The surface we want to cover is mostly loops, with the edges of a few strands alongside. It is a mixed patch: some greasy side chains, several cysteines and prolines, exposed backbone and a little acidic character. It belongs to a Dyadobacter protein annotated as the ferredoxin subunit of a nitrite reductase or ring-hydroxylating dioxygenase, possibly just one domain of it. The binder is a nanobody. Nothing here has been made or tested in a lab: the structures are computed, and so is every effect on binding.

Target: MKRLFYIPLFLIIAFACSEDKDAVQADSFIPNSDTKWLLTETEQTVNGKKVWTTVNTLQPEYIIFRYDGVILNGDGKANCCSPKSLLINNKNFEIKPQAEISYSADCAGVFCAPCPVWDVEMNGNEMIIAQCQNPRNKYIRQ

Starting binder: DVQLQASGGGSVQAGGSLRLSCVASQNIFRLRTMGWYRQVPGSQRERVALINIDGTDYAGSVEGRFTISRDNAKNSIYLQMNNLKPEDSAVYYCRAYRSSFYWGQGTQVTVSS

In silico complex, binder last:
């Protein structure tokens, strides 16, 4: 039996390993995946001027970007009101889940306003998220 | 702290009106959703009225009688309850959602026949 059959299979396996490795690296292309981001400020309008107001909560509020762009809250469950894509420093990232998404049961009946794109500015240890017409939120890397 | 403080409950005759208020101690008010839920003993909390940046949503049992509104300057939502019925008697809770769910303490509404 000719080894020609093994050569195509070996090449397919090698390409699959290389492309899977590249696909896995592409799946980690969202900047700062798995970083825990603490919500510290929200933007408000006071007397016609935009100002940052400190957030004080009894429990810290976190967000985490999973490598595939799924947005997780501090408890590891997905945000109830996720967008279709993230615009991170002017680079578009479509959220295509590649692993199971776990939602809080309380997400059922959440009245989300449609916001298909979140605008994300990451700069060092600081992140600012604009969710359409909602006030901007400022986060600090943990 | 994020604190939701609900007020305005009380006793009223059937056909009467009440206005509930919920003040957020932080400006979480303009996030994803806020709203009102109610609970009678032995039952699960049920949706009453929700509000977001785009609009409002009502349970069918209260539509046309209840109106949710907000005041961004006061970080408050309100529930105007008109034509109250004994079936509306419950503990009313306000709720906010951002990355976590926040619940206010309940305010009792009692509607007598």
């Amino acid at each position: 039996m000719k080894r020609l059959f093994y050569i195509p299979l070996f090449l397919i396996i090698a390409f699959a390993c290389s492309e899977d490795k590249d696909a896995v690296q592409a799946d980690s292309f969202i900047p700062n995946s798995d970083t825990k981001w603490l919500l510290t400020e929200t933007e408000q309008t006071v007397n016609g001027k935009k100002v940052w107001t400190t957030v004080n909560t009894l429990q810290p509020e976190y967000i985490i970007f999973r490598y595939d762009g799924v947005i997780l809250n501090g408890d590891g469950k997905a945000n109830c009101c996720s967008p279709k894509s993230l615009l991170i420093n002017n680079k578009n990232f479509e959220i295509k889940p590649q692993a199971e998404i776990s939602y809080s049961a309380d997400c059922a009946g959440v009245f989300c306003a449609p916001c298909p794109v979140w605008d994300v500015e990451m700069n060092g240890n600081e992140m600012i998220i604009a969710q359409c017409q909602n006030p901007r939120n400022k986060y600090i890397r943990q | 702290d994020v604190q939701l403080q609900a007020s305005g409950g009380g006793s009223v005759q059937a056909g009467g009106s009440l206005r509930l208020s919920c003040v957020a101690s932080q400006n979480i008010f303009r996030l994803r959703t806020m709203g009102w839920y109610r609970q009678v003993p032995g039952s699960q909390r049920e949706r009453v009225a929700l509000i977001n940046i785009d609009g409002t949503d009502y349970a069918g049992s209260v539509e046309g009688r209840f109106t949710i509104s907000r005041d961004n300057a006061k970080n408050s939502i309100y529930l105007q309850m008109n034509n109250l019925k004994p079936e509306d008697s419950a503990v009313y809770y306000c709720r906010a959602y951002r990355s976590s769910f926040y619940w206010g303490q309940g305010t009792q509404v009692t509607v007598s026949s």

Residues are numbered sequentially along each chain. In the starting model, the binder's CDR1 and CDR2 lie over the target loop from V110 to A113, with T33, L50, N52 and D57 all touching target F111. CDR3 reaches the other side: Y97 meets target N73, C80 and C81, R98 and Y102 engage target E61, and F101 rests on C80, D106 and V110. That is our template.

## D57H + Y97D

The template is changed by D57H + Y97D, one swap in CDR2 and one in CDR3. What follows for binding is, by prediction, a severe impairment. D57 had been touching target F111. Y97 had hydrogen bonds to N73 and to the backbone of C80, and lay against C80 and C81. The model cannot place either new side chain with confidence. Aspartate has no aromatic ring to replace tyrosine's contacts, which may be part of the problem, but the two swaps can't be separated. The template stays.

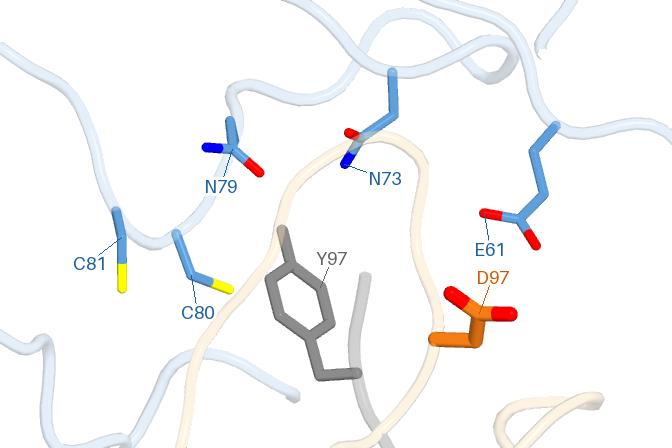
Y97D near target residues N73, C80 and C81, with the old side chain in gray, the new one in orange and the target in blue. Only one of the repeated predictions is pictured each time, with dashes for its possible hydrogen bonds; the discussion ignores those that don't recur across predictions.

## F29L + R30I

With F29L + R30I, both in CDR1, the predicted affinity of the binder for the target rises. F29 had no steady partner; L29 now rests on target P135. R30 had been the one touching P135, and I30 turns to T42 instead. My inference is that uncharged, greasy side chains suit this edge better than an arginine with no acidic partner. Both swaps carry forward, with the credit shared.

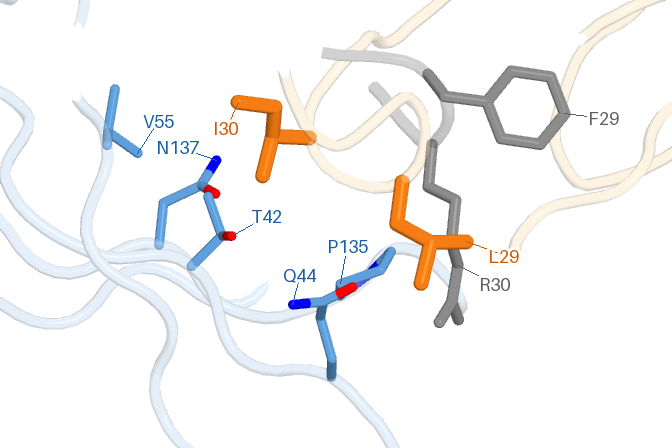
F29L and R30I near target residues T42 and P135.

## I30L + N52S

I30L + N52S, when placed in the template, shifts predicted binding strongly in the unfavorable direction. L30 still touches T42 and adds P135, so little seems lost there. At N52, in CDR2, asparagine bonds to the backbone of target F111 and packs against F111 and A113; S52 keeps only the packing on F111. T33 picks up a bond to the F111 backbone, while I53, Y97 and F101 each lose a contact. Serine's shorter side chain may simply offer less here, though this pair doesn't prove it. We keep I30 and N52.

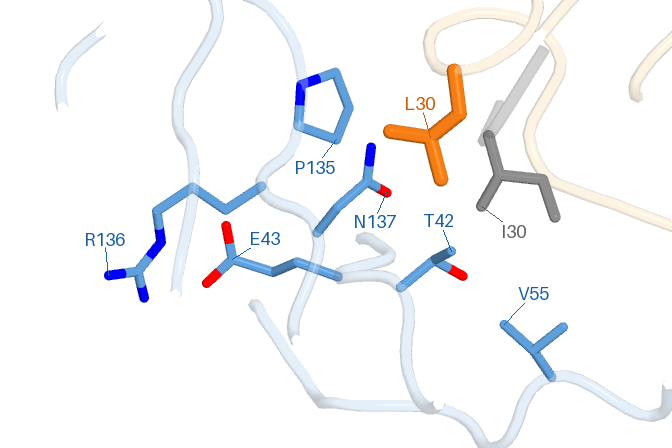
I30L near target residues T42 and P135.

## R32N

Benchmarked against the template, the R32N variant ranks equally for predicted binding. R32, in CDR1, bonds to target Q131 and packs on it. N32 gives that up and only grazes C112 and N134. So the contact with Q131 probably contributes little. The swap is not carried forward, and R32 stays.

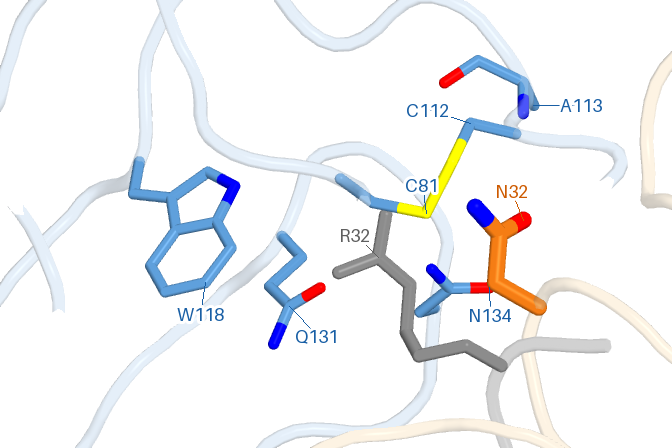
R32N near target residues C112, Q131 and N134.

## G55F

The G55F variant is predicted to bind much less strongly. Here the contacts mislead. G55, in CDR2, hardly meets target F111, whereas F55 packs right on it. On paper that is a gain, and nothing in the contacts accounts for the loss. A large side chain replacing none at all could carry a cost we don't see, but that is a guess. G55 stays.

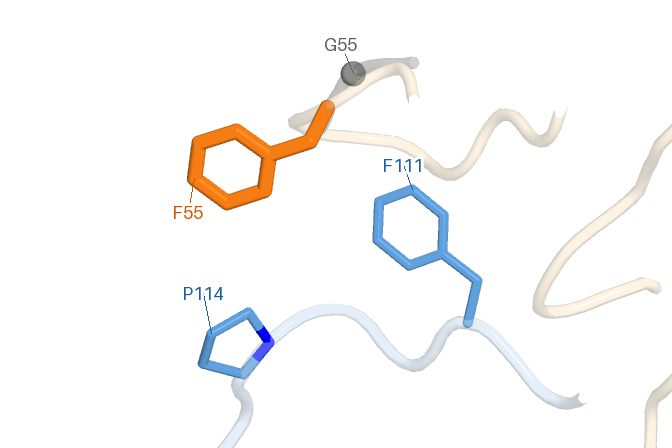
G55F near target residues F111 and P114.

## Y97R + Y102W

The template is changed by Y97R + Y102W, both in CDR3. What follows is, by prediction, a large impairment. Y97 had its bonds to N73 and the C80 backbone, plus packing on C80, C81 and V110. Y102 had a hydrogen bond to E61 and packed against it. Neither replacement settles into a confident position. Arginine, like aspartate earlier, lacks tyrosine's ring, which may matter at 97, but again two swaps came together. Both tyrosines stay.

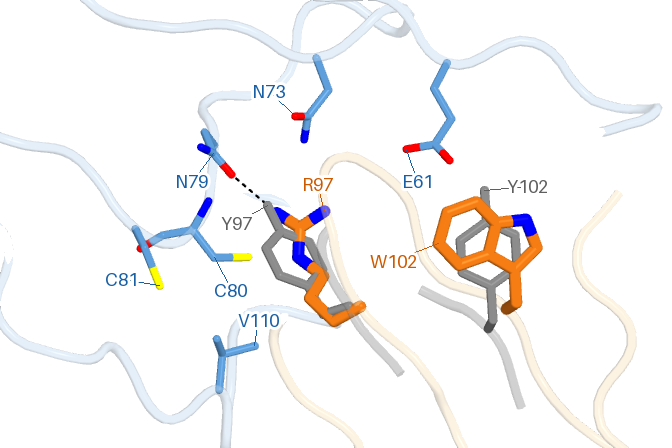
Y97R and Y102W near target residues E61, N73, C80 and C81.

## D54T + R98Y

With D54T + R98Y, the predicted affinity falls a long way, and the whole binder settles differently on the target. R98, in CDR3, had a salt bridge with E61 and packed on L39. Y98 lands on A113, C115 and C132 instead. In CDR2, D54 only skimmed A113 and P114, while T54 packs on F111. A neutral tyrosine cannot replace arginine's charge pairing with E61, a likely contributor. The template is unchanged.

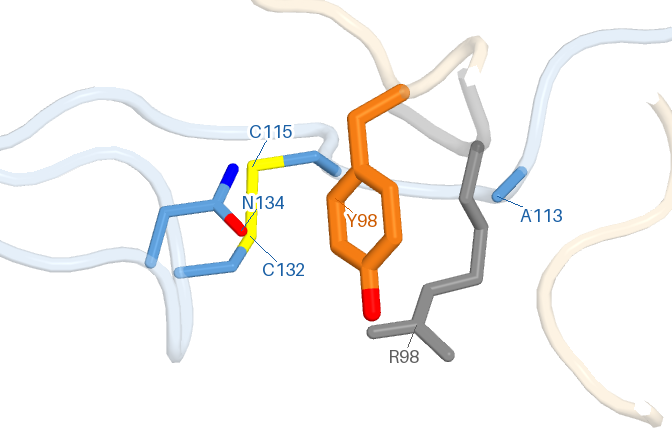
R98Y near target residues A113, C115 and C132.

## I30A + Y102R

I30A + Y102R, when placed in the template, leaves predicted binding about where it was. A30 still touches T42. R102 rebuilds the contact with E61 as a salt bridge, and adds Q59, bonding to both its side chain and its backbone. Arginine's positive charge plausibly suits acidic E61, so it may stand in for tyrosine. Still, the extra contacts bring no net gain, and I30 and Y102 remain.

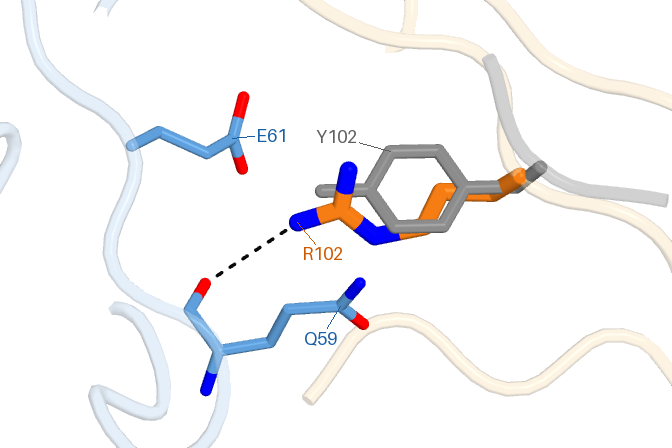
Y102R near target residues Q59 and E61.

## R98T + F101G

Benchmarked against the template, the R98T + F101G variant ranks far lower for predicted binding. The binder shifts to a different pose once more. T98 bonds to N134 and leaves E61 without its salt bridge. F101 had packed on C80, D106 and V110; G101 has no side chain and no steady contact. Losing both a charge and an aromatic ring is a reasonable explanation, in unknown proportions. R98 and F101 stay.

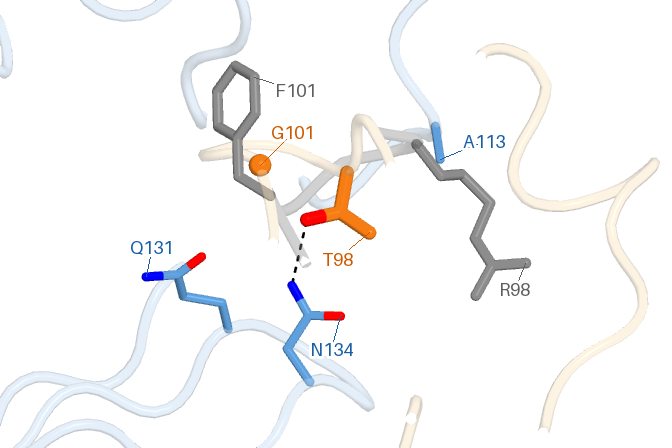
R98T and F101G near target residues A113, Q131 and N134.

## R32N + S100R

The R32N + S100R variant is predicted to bind more strongly. N32 now bonds to target N134. In CDR3, S100 barely met E61, and R100 packs on both E61 and Q59. Meanwhile L29 loses P135 and T33 loses its packing on F111. R32N alone was neutral, which points toward S100R, where a positive charge arrives beside an acidic residue. The pair could also be working together. Both swaps join the template.

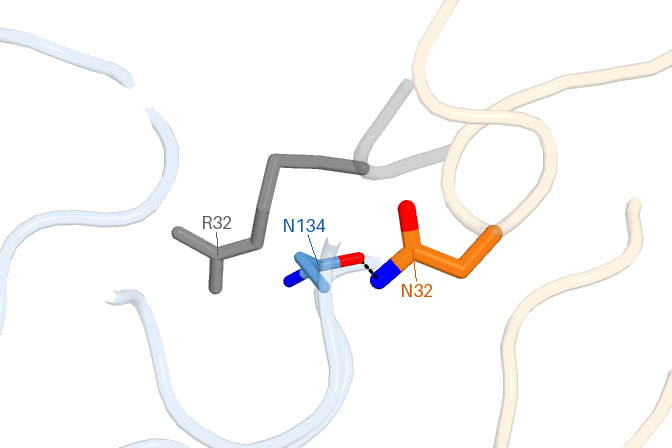
R32N near target residue N134.

## L31F

The template is changed by L31F, in CDR1. What follows for binding is, by prediction, an enhancement. L31 had no steady contact, and F31 itself only brushes N134. The differences lie around it: L29 is back on P135, and N32 now packs on C81 and C112. Against that, Y37 loses a bond to the G109 backbone, I53 loses Q133, and Y97 loses its bond to N73. Any benefit may be indirect, through the neighbors, but the contacts don't settle it. F31 carries forward.

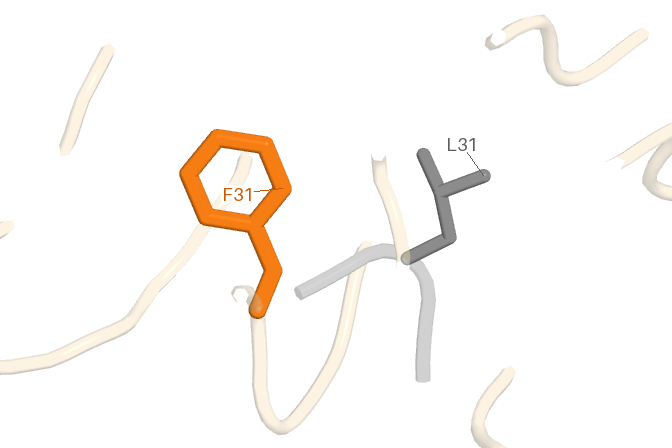
L31F, with no target residue close enough to be drawn.

## N32V + T33L

With N32V + T33L, the predicted affinity falls. In the current template, N32 packs on C81, C112 and A113 and bonds to the A113 backbone; V32 only grazes the target. L33 keeps T33's packing on V110 and F111 but loses its bonds to their backbones. I30, L50 and I53 gain some packing, which doesn't compensate. Both new side chains are nonpolar and cannot make those hydrogen bonds, a plausible reason. N32 and T33 stay.

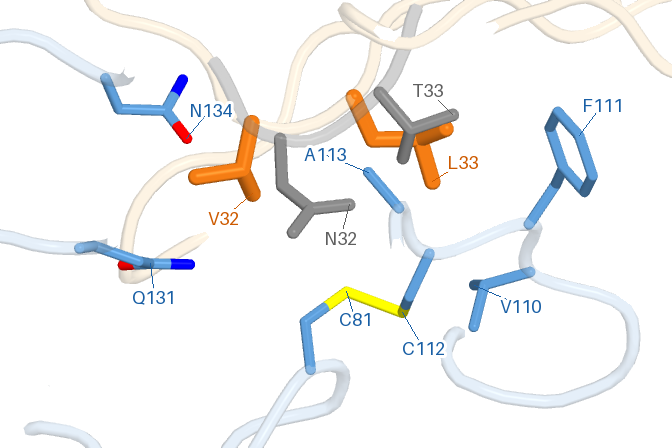
N32V and T33L near target residues C81, V110, F111 and A113.

## Q26T

Q26T, when placed in the template, leaves predicted binding where it was. Q26, at the start of CDR1, is by now only loosely near target Q44, and T26 is much the same. With so little contact on either side, a flat result is what we might expect. Q26 stays.

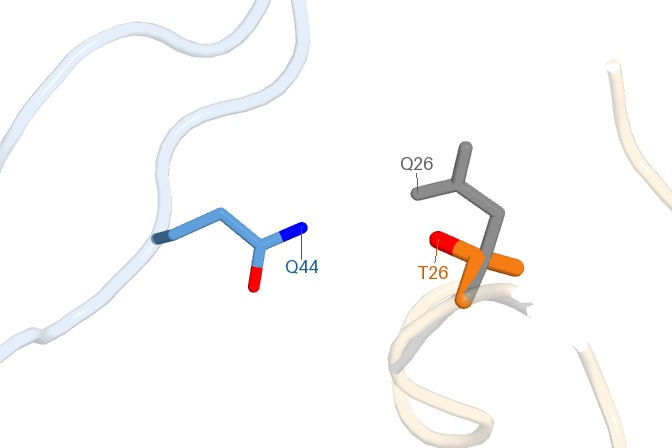
Q26T near target residue Q44.

## L50I + D54E

Benchmarked against the template, the L50I + D54E variant ranks lower for predicted binding. Both swaps are in CDR2, and the direct contacts look fine: I50 still packs on F111, and E54 packs on P114 where D54 barely reached it. The losses are next door, where T33 no longer packs on F111 and N52 drops its bond to the C112 backbone. Even conservative swaps may disturb neighbors, but we can't say which one does. L50 and D54 stay.

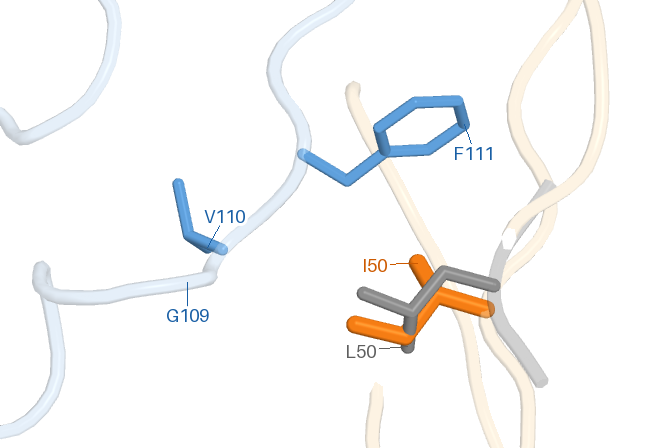
L50I near target residues G109, V110 and F111.

## T33E + R100S

The T33E + R100S variant is predicted to bind far less strongly. E33 still packs on V110 and F111 and bonds to the F111 backbone, but the bond to the V110 backbone is gone. S100 loses R100's hydrogen bond to Q59 and its packing on Q59 and E61. N32 also lets go of C112 and A113, turning to Q131. Removing a positive charge beside E61 fits the drop, though T33E may share the blame. The template holds.

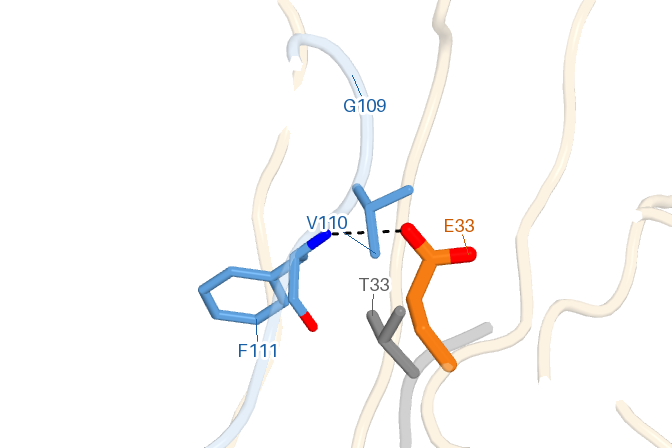
T33E near target residues V110 and F111.

## N32Q

The template is changed by N32Q alone. What follows for binding is, by prediction, an impairment. Q32 keeps C81 but gives up C112 and A113, including the bond to the A113 backbone, and bonds to Q131 instead. Y97 regains N73, while S99 loses E61. The amide is the same and the side chain is longer, so size is probably what matters. N32 stays.

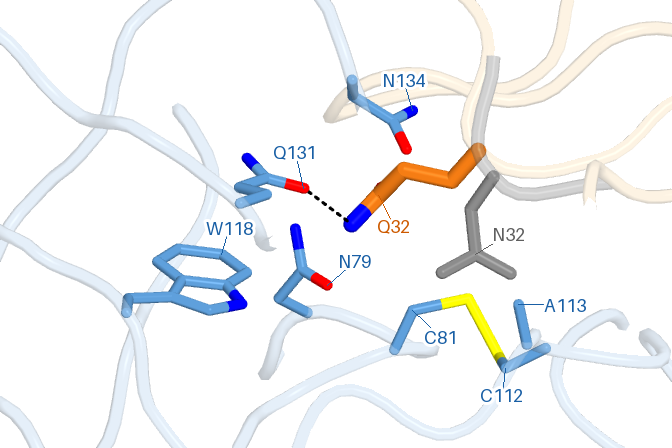
N32Q near target residues C81, C112, A113 and Q131.

## L50Y

With L50Y, the predicted affinity stays about where it was. Y50 packs on V110 as well as F111, and R95 gains a salt bridge with D106. T33, however, loses its bond to the V110 backbone and its packing there. Gains and losses may roughly cancel. L50 remains in the template.

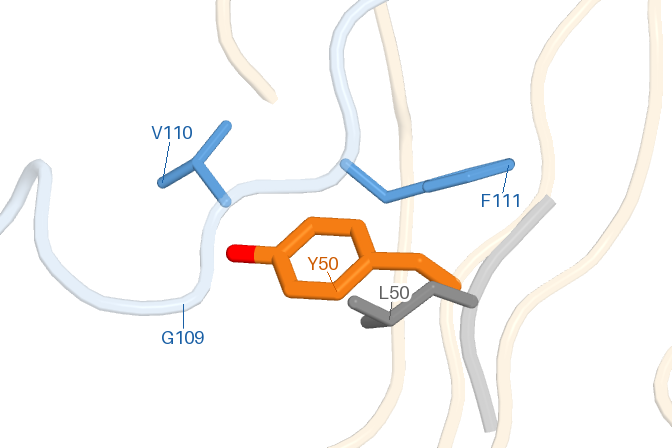
L50Y near target residues V110 and F111.

## F101H

F101H, when placed in the template, shifts predicted binding unfavorably. F101 packs on C80, D106 and V110. H101 bonds to the D106 backbone and keeps D106, but loses C80 and V110. Y97 gains V110, while R98 loses its bond to T42. Histidine is more polar than phenylalanine, so it may suit the C80 and V110 surface less well. F101 stays.

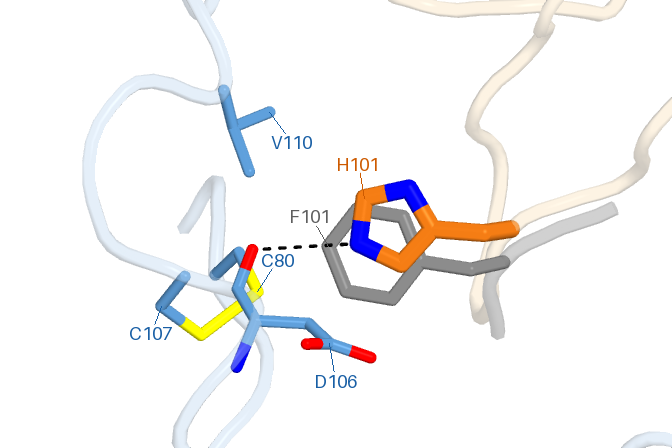
F101H near target residues C80, D106 and V110.

## What this target wants

The best design overall is the template as it stood after L31F. It carries F29L, R30I, L31F, R32N and S100R, and is predicted to bind far better than the starting binder.

Final binder: DVQLQASGGGSVQAGGSLRLSCVASQNILIFNTMGWYRQVPGSQRERVALINIDGTDYAGSVEGRFTISRDNAKNSIYLQMNNLKPEDSAVYYCRAYRSRFYWGQGTQVTVSS

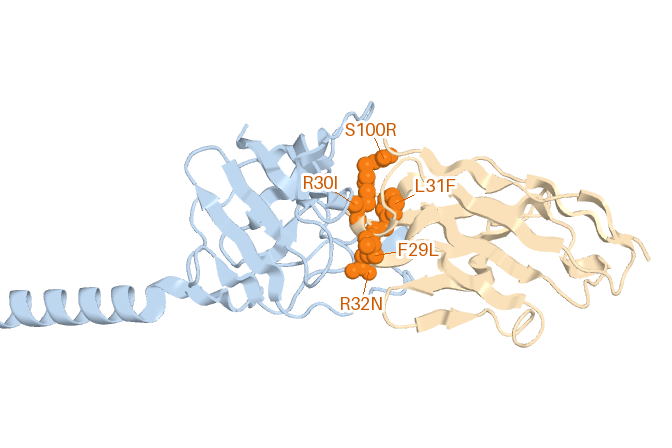
The whole final complex, with the target in pale blue, the binder in pale orange and the side chains that differ from the start as orange spheres.

So what do the predictions favor? Around target E61, positive charge: R98 and R100 in the binder, with Y102 alongside. That rests on paired swaps, so it stays an inference. Arginine at 102 looks tolerable, though it was only tried with I30A. Around C80, aromatic rings: F101, where histidine alone is worse, and Y97, where both replacements came in pairs that did badly.

Over the loop from V110 to A113, they favor small polar side chains that can bond to the backbone: N32, T33 and N52. Of these, only N32 has a single-swap test in the final setting, and glutamine is worse there. L50 packs on F111, and tyrosine serves about equally well. Near T42 and P135, uncharged, greasy residues at 29 and 30 look better than the original pair.

What to avoid is losing the charge facing E61, trimming the rings near C80, or filling position 55 with a large side chain. And don't simply count contacts: G55F gains one and is predicted to be much worse, while L31F gains almost none of its own and is predicted to be better.